Scientist: The target is cytidine deaminase from the Terrabacteria group: MLLDAARTAATHAYAPYSRFEVGAALSTPTGEVFTGCNVENASFGETICAERVAVTTMVAAGHRSIDAIAVVGSTDPCWPCGACRQVLAEFGCRRVIVDGPEGPMEMEFTDLLPHAFGGPA

The starting antibody Fv, numbered sequentially along each chain, is: VH: EVQLVESGPALVKPTQTLTLTCSFSGFSLSTDPIIVSWIRQPPGKALEWLALISSVGEVEYITYSSSLKTRLTISKDTSKSQVVLTMTNMDPVDTATYYCARVRFLSHDQIIYLDLWGRGTLVTVSS VL: QPVLTQPPSASGTPGQRVTISCSGSSSNIGSYYVSWYQQVPGTAPKLLIYGNSKRPSGVPDRFSGSKSATSASLAISGLQSEDEADYYCAAWDDSDTDSTVFGGGTKLTVL

Structure prediction before any mutation:
Amino acid sequence: MLLDAARTAATHAYAPYSRFEVGAALSTPTGEVFTGCNVENASFGETICAERVAVTTMVAAGHRSIDAIAVVGSTDPCWPCGACRQVLAEFGCRRVIVDGPEGPMEMEFTDLLPHAFGGPA
Amino acid sequence: EVQLVESGPALVKPTQTLTLTCSFSGFSLSTDPIIVSWIRQPPGKALEWLALISSVGEVEYITYSSSLKTRLTISKDTSKSQVVLTMTNMDPVDTATYYCARVRFLSHDQIIYLDLWGRGTLVTVSS
Amino acid sequence: QPVLTQPPSASGTPGQRVTISCSGSSSNIGSYYVSWYQQVPGTAPKLLIYGNSKRPSGVPDRFSGSKSATSASLAISGLQSEDEADYYCAAWDDSDTDSTVFGGGTKLTVL
């Protein structure tokens, strides 16, 4: 399932500055899965979040629609940040899945975005 | 517990070079990320950011206040668990309390904040 | 000359709610999360709020923060005499050099 793929992706994170490792796994409407992990930089603004890595991997493979994305971080729950929400919106993301303290949590994407324009993209 | 302590001269004459040291306890600069800012505060005035060093191992990224960059140098000394700030050509207007602070970076949300401050060291620039 | 704009002073009586505003731009508060620092006279600043609204361990829940567009607000409910201090907002800014920018500070007086 997507959370397991996101957990695996998080183990590859390059997060030496925060020690906060994040993994993401998205699925397309036709069932393809793309993963990503955060890639930090000493210049903070050059950091690439896990969700964006997954999205760019998807697009590079010729896919442009997201059905769901799972995000896993060092703390529960790990919801997409404002900038990543805008990136996900561009490709029609429908659902977001995270680890919660009592198991997986899922939210409709529209419940995250209506008020969430933050950060540069 | 993690602590930061500033040290350096209390009195500096105009035109001299100031060297300040930020000493760490409770973690290792050789293996832990080093993200440290220097901030100063003239007596009775607001906080003014001076410089940042962000590094892990041999990778370093350094930024300076645009108005002061020609006078500032920041570096790390991992063998002594220290970050060092040097400021050239000191002037009476540079009289201030100088702080070092640890910067935390939560990359997922791009949250950047100063979670731990030293006690500060007053530097007076006078003839 | 501070990049972020705060009122220079604020006041309240014990038990009241006081808010302190902080105004910035798209290159700082509009793009990055806000933090707030409390400075009791004669002491170093101390982290009060980070991530716009998060409290570190040990900070009472009567301190709260919020952000809207390029502005931020610190609220102190149930005001107490020990809250008398200077309060600074801060955010990362990437417009000129990567740096933390501070507000000019707000002196809070408890009447």

Colleague: Every structure and outcome here is a computed prediction, not a laboratory measurement.

Scientist: What does heavy Asp109→Val do?

Colleague: Predicted binding is essentially unchanged. Valine packs against the target's Cys81, which aspartate only grazes, but that earns nothing, so the starting design remains the incumbent.

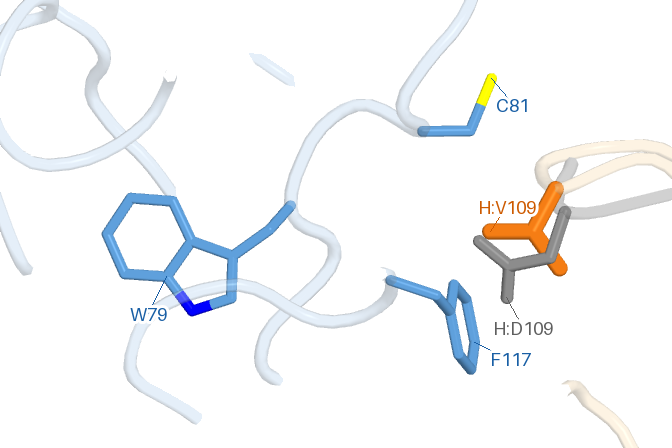
Heavy Asp109→Val near Trp79, Cys81 and Phe117, with the old side chain gray, the new one orange and target residues blue. These views use one predicted model apiece and draw its polar contacts as dashes; the description keeps to bonds found in a majority of the models.

Scientist: And heavy Thr31→Val + Asp32→Asn + Ser55→Ala?

Colleague: Another predicted tie, so nothing is kept. Heavy 31 still hydrogen-bonds to target Arg19 through its backbone, and heavy 55 still skims target Tyr17. Heavy 32 trades its salt bridge with Arg19 for a hydrogen bond, suggesting the charge is dispensable.

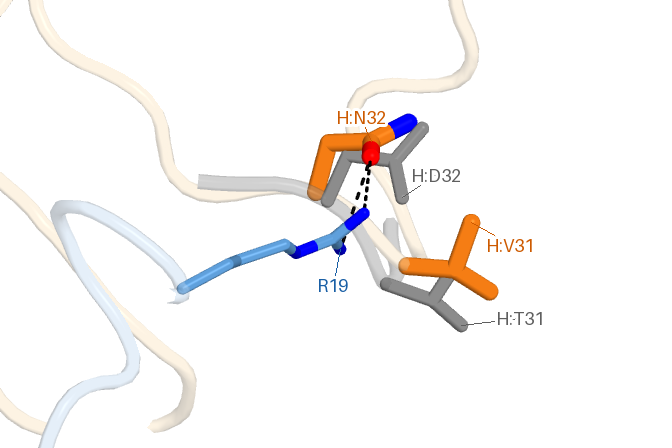
Heavy Thr31→Val and Asp32→Asn beside target Arg19.

Scientist: What about heavy Asp32→Lys + Tyr61→Ala + Ser107→Val?

Colleague: That is a much poorer predicted binder, with no reliable pose. In the incumbent, these residues respectively pair with target Arg19, pack against Ala42 and Ser43, and hydrogen-bond to Asn38 and Glu40. Charge repulsion, lost bulk or the missing hydroxyl could each be responsible.

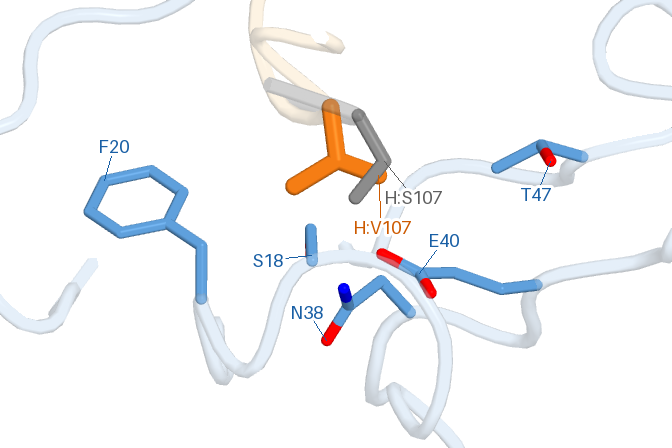
Heavy Ser107→Val among target Ser18, Phe20, Asn38, Glu40 and Thr47.

Scientist: How does heavy Phe105→Ile fare, in CDR-H3?

Colleague: It comes out about level, and the incumbent stays. Phenylalanine covers target Glu40, Phe44 and Thr47; isoleucine covers Tyr17 and Phe44, while heavy Gln110 gains a hydrogen bond to Phe44's backbone. An aromatic ring seems optional here.

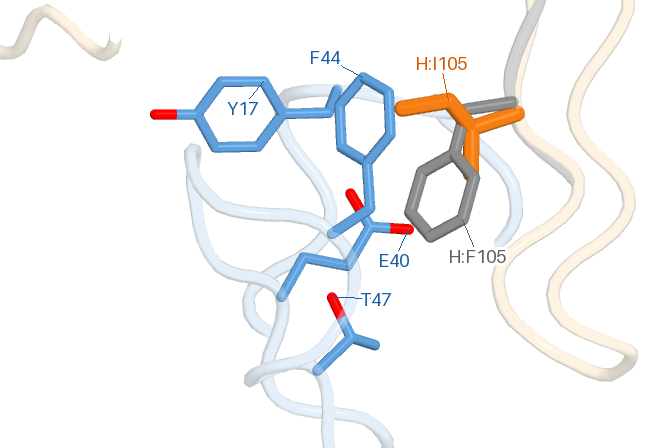
Heavy Phe105→Ile with target Tyr17, Glu40, Phe44 and Thr47.

Scientist: What happens with light Tyr33→Ser, in CDR-L1?

Colleague: This mutant is a better predicted binder and becomes the incumbent. Tyrosine only brushes target Gly82, and serine makes no lasting contact. Neighbouring light Tyr32 now packs on target Gly45, although heavy Ser54 loses its hydrogen bond to target Ala42's backbone. Removing one ring may let the other settle.

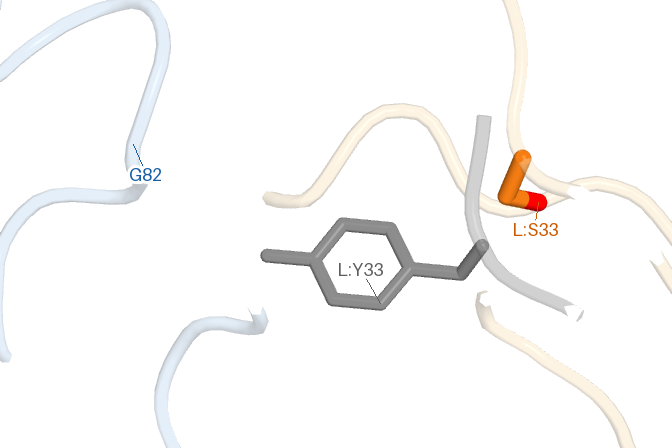
Light Tyr33→Ser near target Gly82.

Scientist: Now heavy Asp32→Gln + Ser107→Gln + Ile112→Tyr?

Colleague: These are expected to hurt badly, and no dependable pose emerges. The original residues engage target Arg19, Glu40 and Phe44, respectively. All three replacements are larger, so crowding is plausible, but none can be singled out.

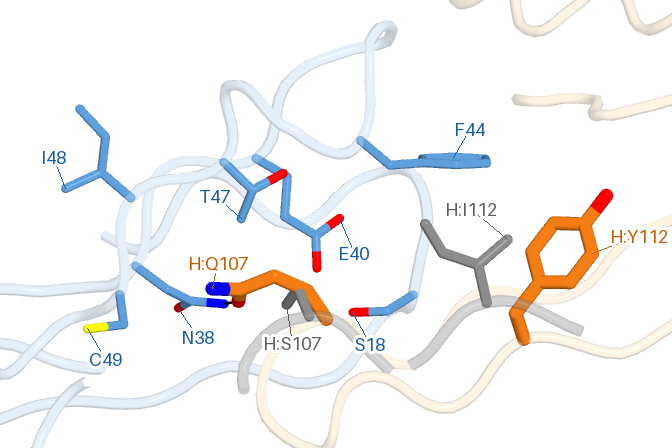
Heavy Ser107→Gln and Ile112→Tyr near target Ser18, Asn38, Glu40, Phe44 and Thr47.

Scientist: And heavy Ile35→Val + Ile112→Leu with light Asp98→Tyr?

Colleague: A far poorer predicted binder. Both heavy positions still reach target Phe44, but heavy 35 loses Tyr17. Light 98 swaps its hydrogen bond with target Ser43 for packing on Gly45. Heavy Ser54 regains its bond, yet heavy Val103 and light Trp92 leave Phe44, and light Tyr32 leaves Gly45. The hydrophobic cluster appears to loosen.

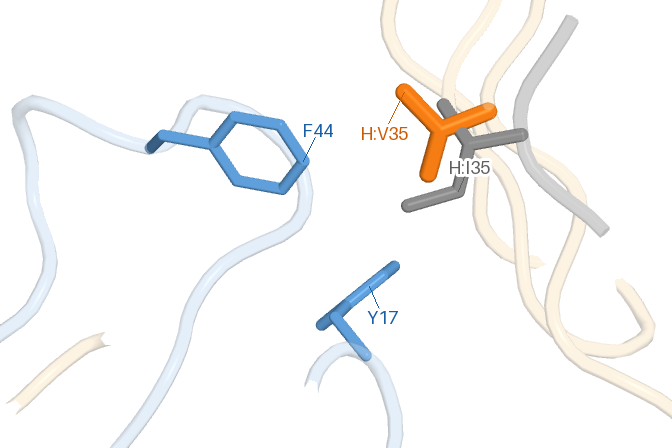
Heavy Ile35→Val beside target Tyr17 and Phe44.

Scientist: What about heavy Phe105→Ala alone?

Colleague: Expect it to hurt severely; the complex cannot be placed with confidence. The incumbent's phenylalanine touches target Tyr17, Glu40, Phe44 and Thr47. Since isoleucine was tolerated, the position probably needs more hydrophobic bulk than a methyl group offers.

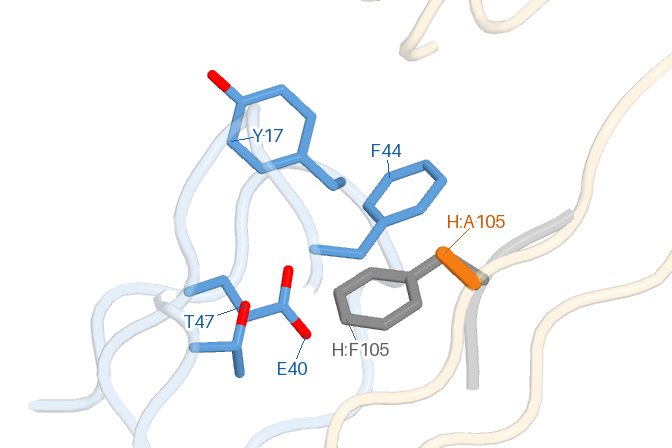
Heavy Phe105→Ala with target Tyr17, Glu40, Phe44 and Thr47.

Scientist: How about heavy Val56→Pro + Ile112→Met with light Trp92→Asp?

Colleague: The mutant is a much poorer predicted binder, without a trustworthy pose. Heavy Val56 normally rests on target Pro16 and Tyr17, and the other two on Phe44. Putting a charge against that ring could be costly, as could proline's constraint on CDR-H2.

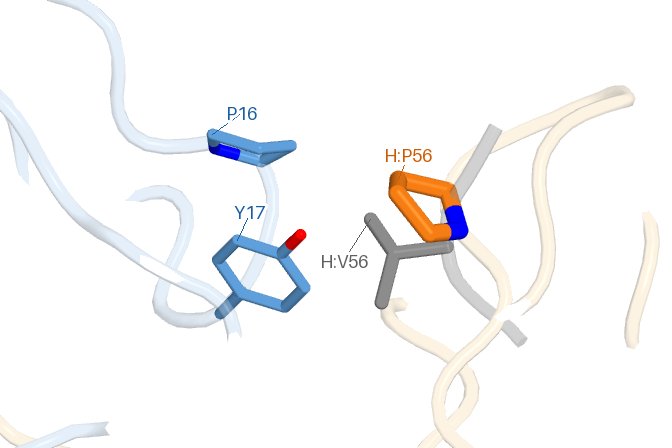
Heavy Val56→Pro beside target Pro16 and Tyr17.

Scientist: And heavy Ile35→Trp, in CDR-H1?

Colleague: It is expected to hurt greatly. Tryptophan keeps target Tyr17 and Phe44 and adds Ala42. Meanwhile heavy His108 loses its hydrogen bond to target Trp79's backbone, instead bonding to Glu51 and packing on Pro80. The large ring may push the binder out of position despite the added contacts.

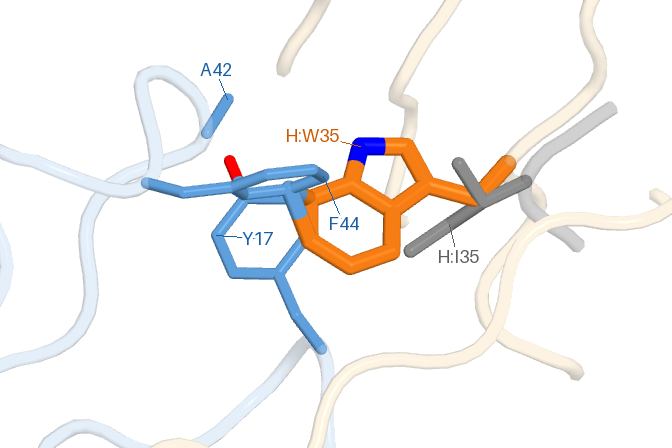
Heavy Ile35→Trp with target Tyr17, Ala42 and Phe44.

Scientist: What of heavy Pro33→Met + Phe105→Leu with light Tyr32→Trp?

Colleague: Together they make a poorer predicted binder. Heavy 33 shifts from target Arg19 to Tyr17, heavy 105 gives up Glu40 and Thr47, and light 32 adds Phe44 to Gly45. Heavy Val103 loses Phe44, and heavy His108 its Trp79 bond. Those indirect losses may matter, though their source is unclear.

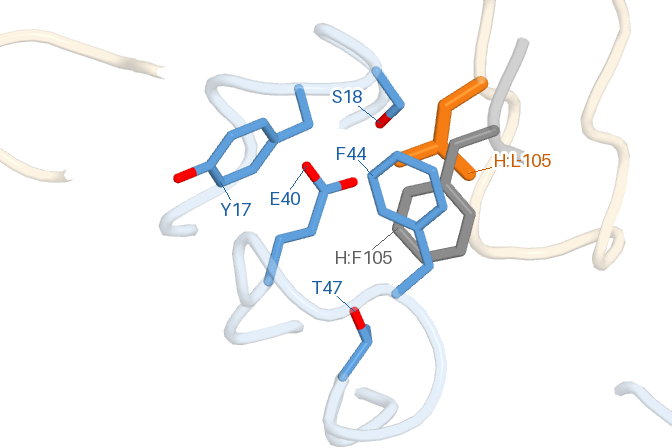
Heavy Phe105→Leu among target Tyr17, Ser18, Glu40, Phe44 and Thr47.

Scientist: Next, heavy Ile35→Leu + Gln110→Phe with light Ser53→Asn?

Colleague: This combination is expected to help, and all three join the incumbent. Leucine retains target Tyr17 and Phe44. Where glutamine merely grazes Phe44, phenylalanine packs on Gly45 and Thr47; glycine's lack of a side chain can let a ring lie close. Heavy Ser54 packs on target Ala42 and recovers its hydrogen bond. Light 53 has no stable contact either way. The credit can't be divided.

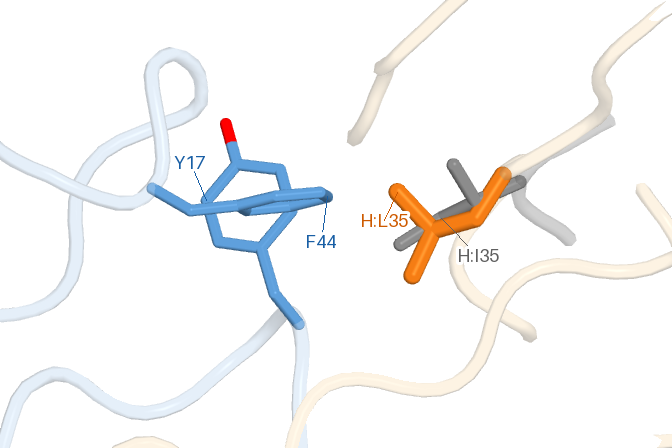
Heavy Ile35→Leu beside target Tyr17 and Phe44.

Scientist: And heavy Thr31→Ser + Pro33→His + Ser107→Arg?

Colleague: Predicted binding is far poorer, and the pose is unresolved. The incumbent uses these positions to contact target Arg19, Tyr17, and Asn38 with Glu40. Arginine could in principle pair with Glu40, but may not fit where serine sits. The other mutations could also contribute.

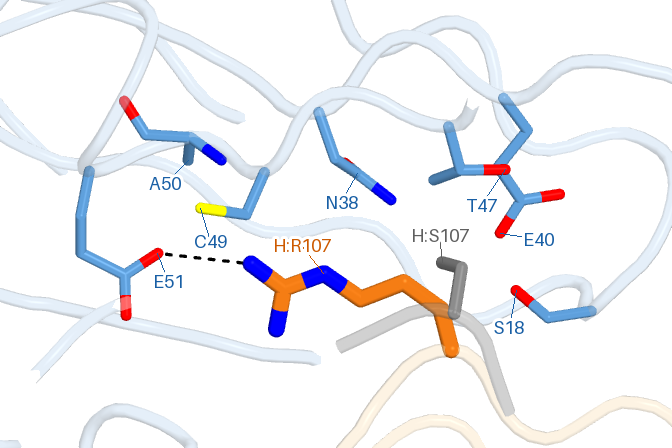
Heavy Ser107→Arg near target Ser18, Asn38, Glu40, Thr47 and Glu51.

Scientist: What does heavy Val103→Ile do, in CDR-H3?

Colleague: It gives a better predicted binder, our new incumbent. Both residues pack on target Phe44, and isoleucine's extra carbon probably fills the space more snugly. Heavy Ser107 also gains a hydrogen bond to target Ser18.

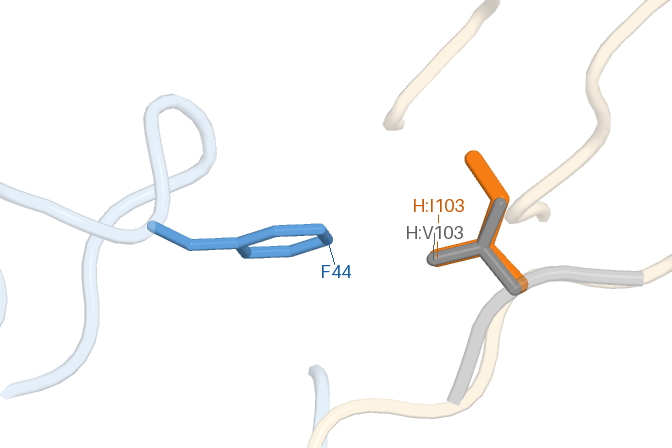
Heavy Val103→Ile against target Phe44.

Scientist: How about heavy Pro33→Ile + Leu35→Met with light Asp98→Leu?

Colleague: They are expected to hurt. Heavy 33 leaves target Tyr17, which methionine picks up, and light 98 can no longer hydrogen-bond to target Ser43. Heavy Thr31 and Asp32 both release target Arg19. Heavy Ser54 and Phe110 gain Phe44, but Phe110 loses Thr47. Extra packing apparently fails to offset the lost polar links.

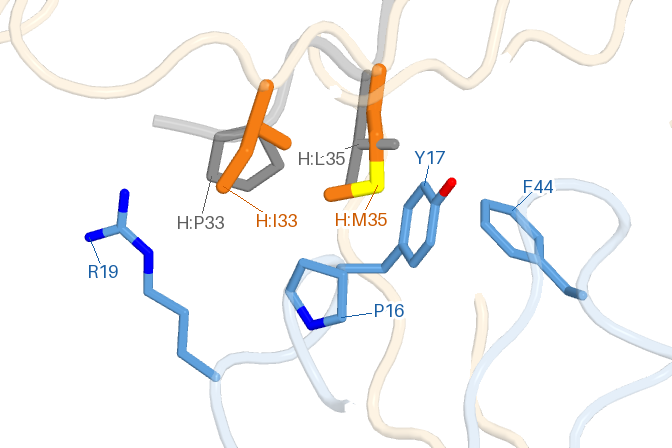
Heavy Pro33→Ile and Leu35→Met with target Pro16, Tyr17, Arg19 and Phe44.

Scientist: And heavy His108→Leu + Phe110→Gly with light Asp98→Asn?

Colleague: That is a much poorer predicted binder. Histidine packs on target Val22 and Cys78 and bonds to Trp79's backbone, whereas leucine just skims Cys81. Glycine abandons target Gly45 and Thr47, and asparagine loses the Ser43 bond. New packing by heavy Ser54 on Phe44 and heavy Asp109 on Cys81 seems too little compensation.

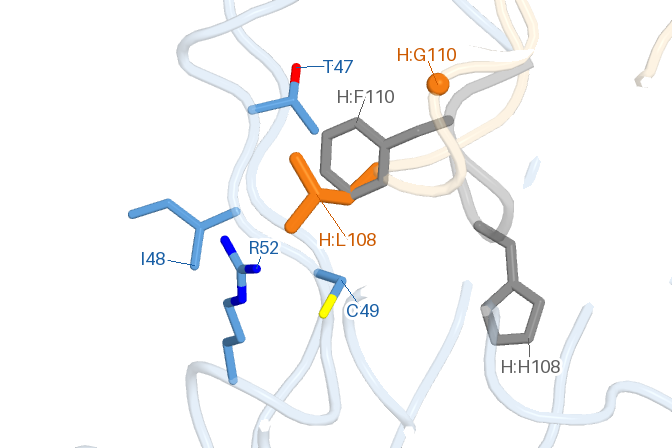
Heavy His108→Leu and Phe110→Gly near target Thr47, Ile48, Cys49 and Arg52, with the old binder overlaid on the new pose.

Scientist: Which design is best overall?

Colleague: The one carrying heavy Ile35→Leu + Val103→Ile + Gln110→Phe and light Tyr33→Ser + Ser53→Asn. It is a far better predicted binder than the start, with moderate confidence in its interface: VH: EVQLVESGPALVKPTQTLTLTCSFSGFSLSTDPILVSWIRQPPGKALEWLALISSVGEVEYITYSSSLKTRLTISKDTSKSQVVLTMTNMDPVDTATYYCARIRFLSHDFIIYLDLWGRGTLVTVSS VL: QPVLTQPPSASGTPGQRVTISCSGSSSNIGSYSVSWYQQVPGTAPKLLIYGNNKRPSGVPDRFSGSKSATSASLAISGLQSEDEADYYCAAWDDSDTDSTVFGGGTKLTVL

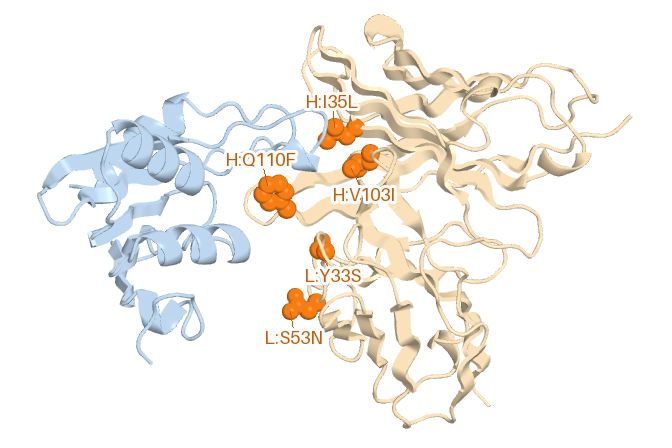
The final complex, with the target pale blue, the binder pale orange and side chains changed from the start as orange spheres.

Scientist: So what does this target want?

Colleague: The predictions favor a fitted hydrophobic pocket around its Phe44, built from heavy Leu35, Ile103, Phe105 and Ile112 and light Trp92. Heavy 35 suits a medium aliphatic side chain, heavy 103 isoleucine, and heavy 105 something bulky, ringed or branched. In the best design, heavy Phe110 and light Tyr32 cover target Gly45, heavy Pro33 and Val56 meet Tyr17, and heavy Tyr61 covers Ala42 and Ser43.

Around that core, they favor polar partners: heavy Ser107 for target Glu40, heavy His108 for Trp79's backbone, light Asp98 for Ser43, and heavy Asp32 or Asn32 for Arg19. That evidence is weaker, because these positions only changed alongside others. The clearest things to avoid are tryptophan at heavy 35, alanine at heavy 105, and tyrosine at light 33, where small serine does better.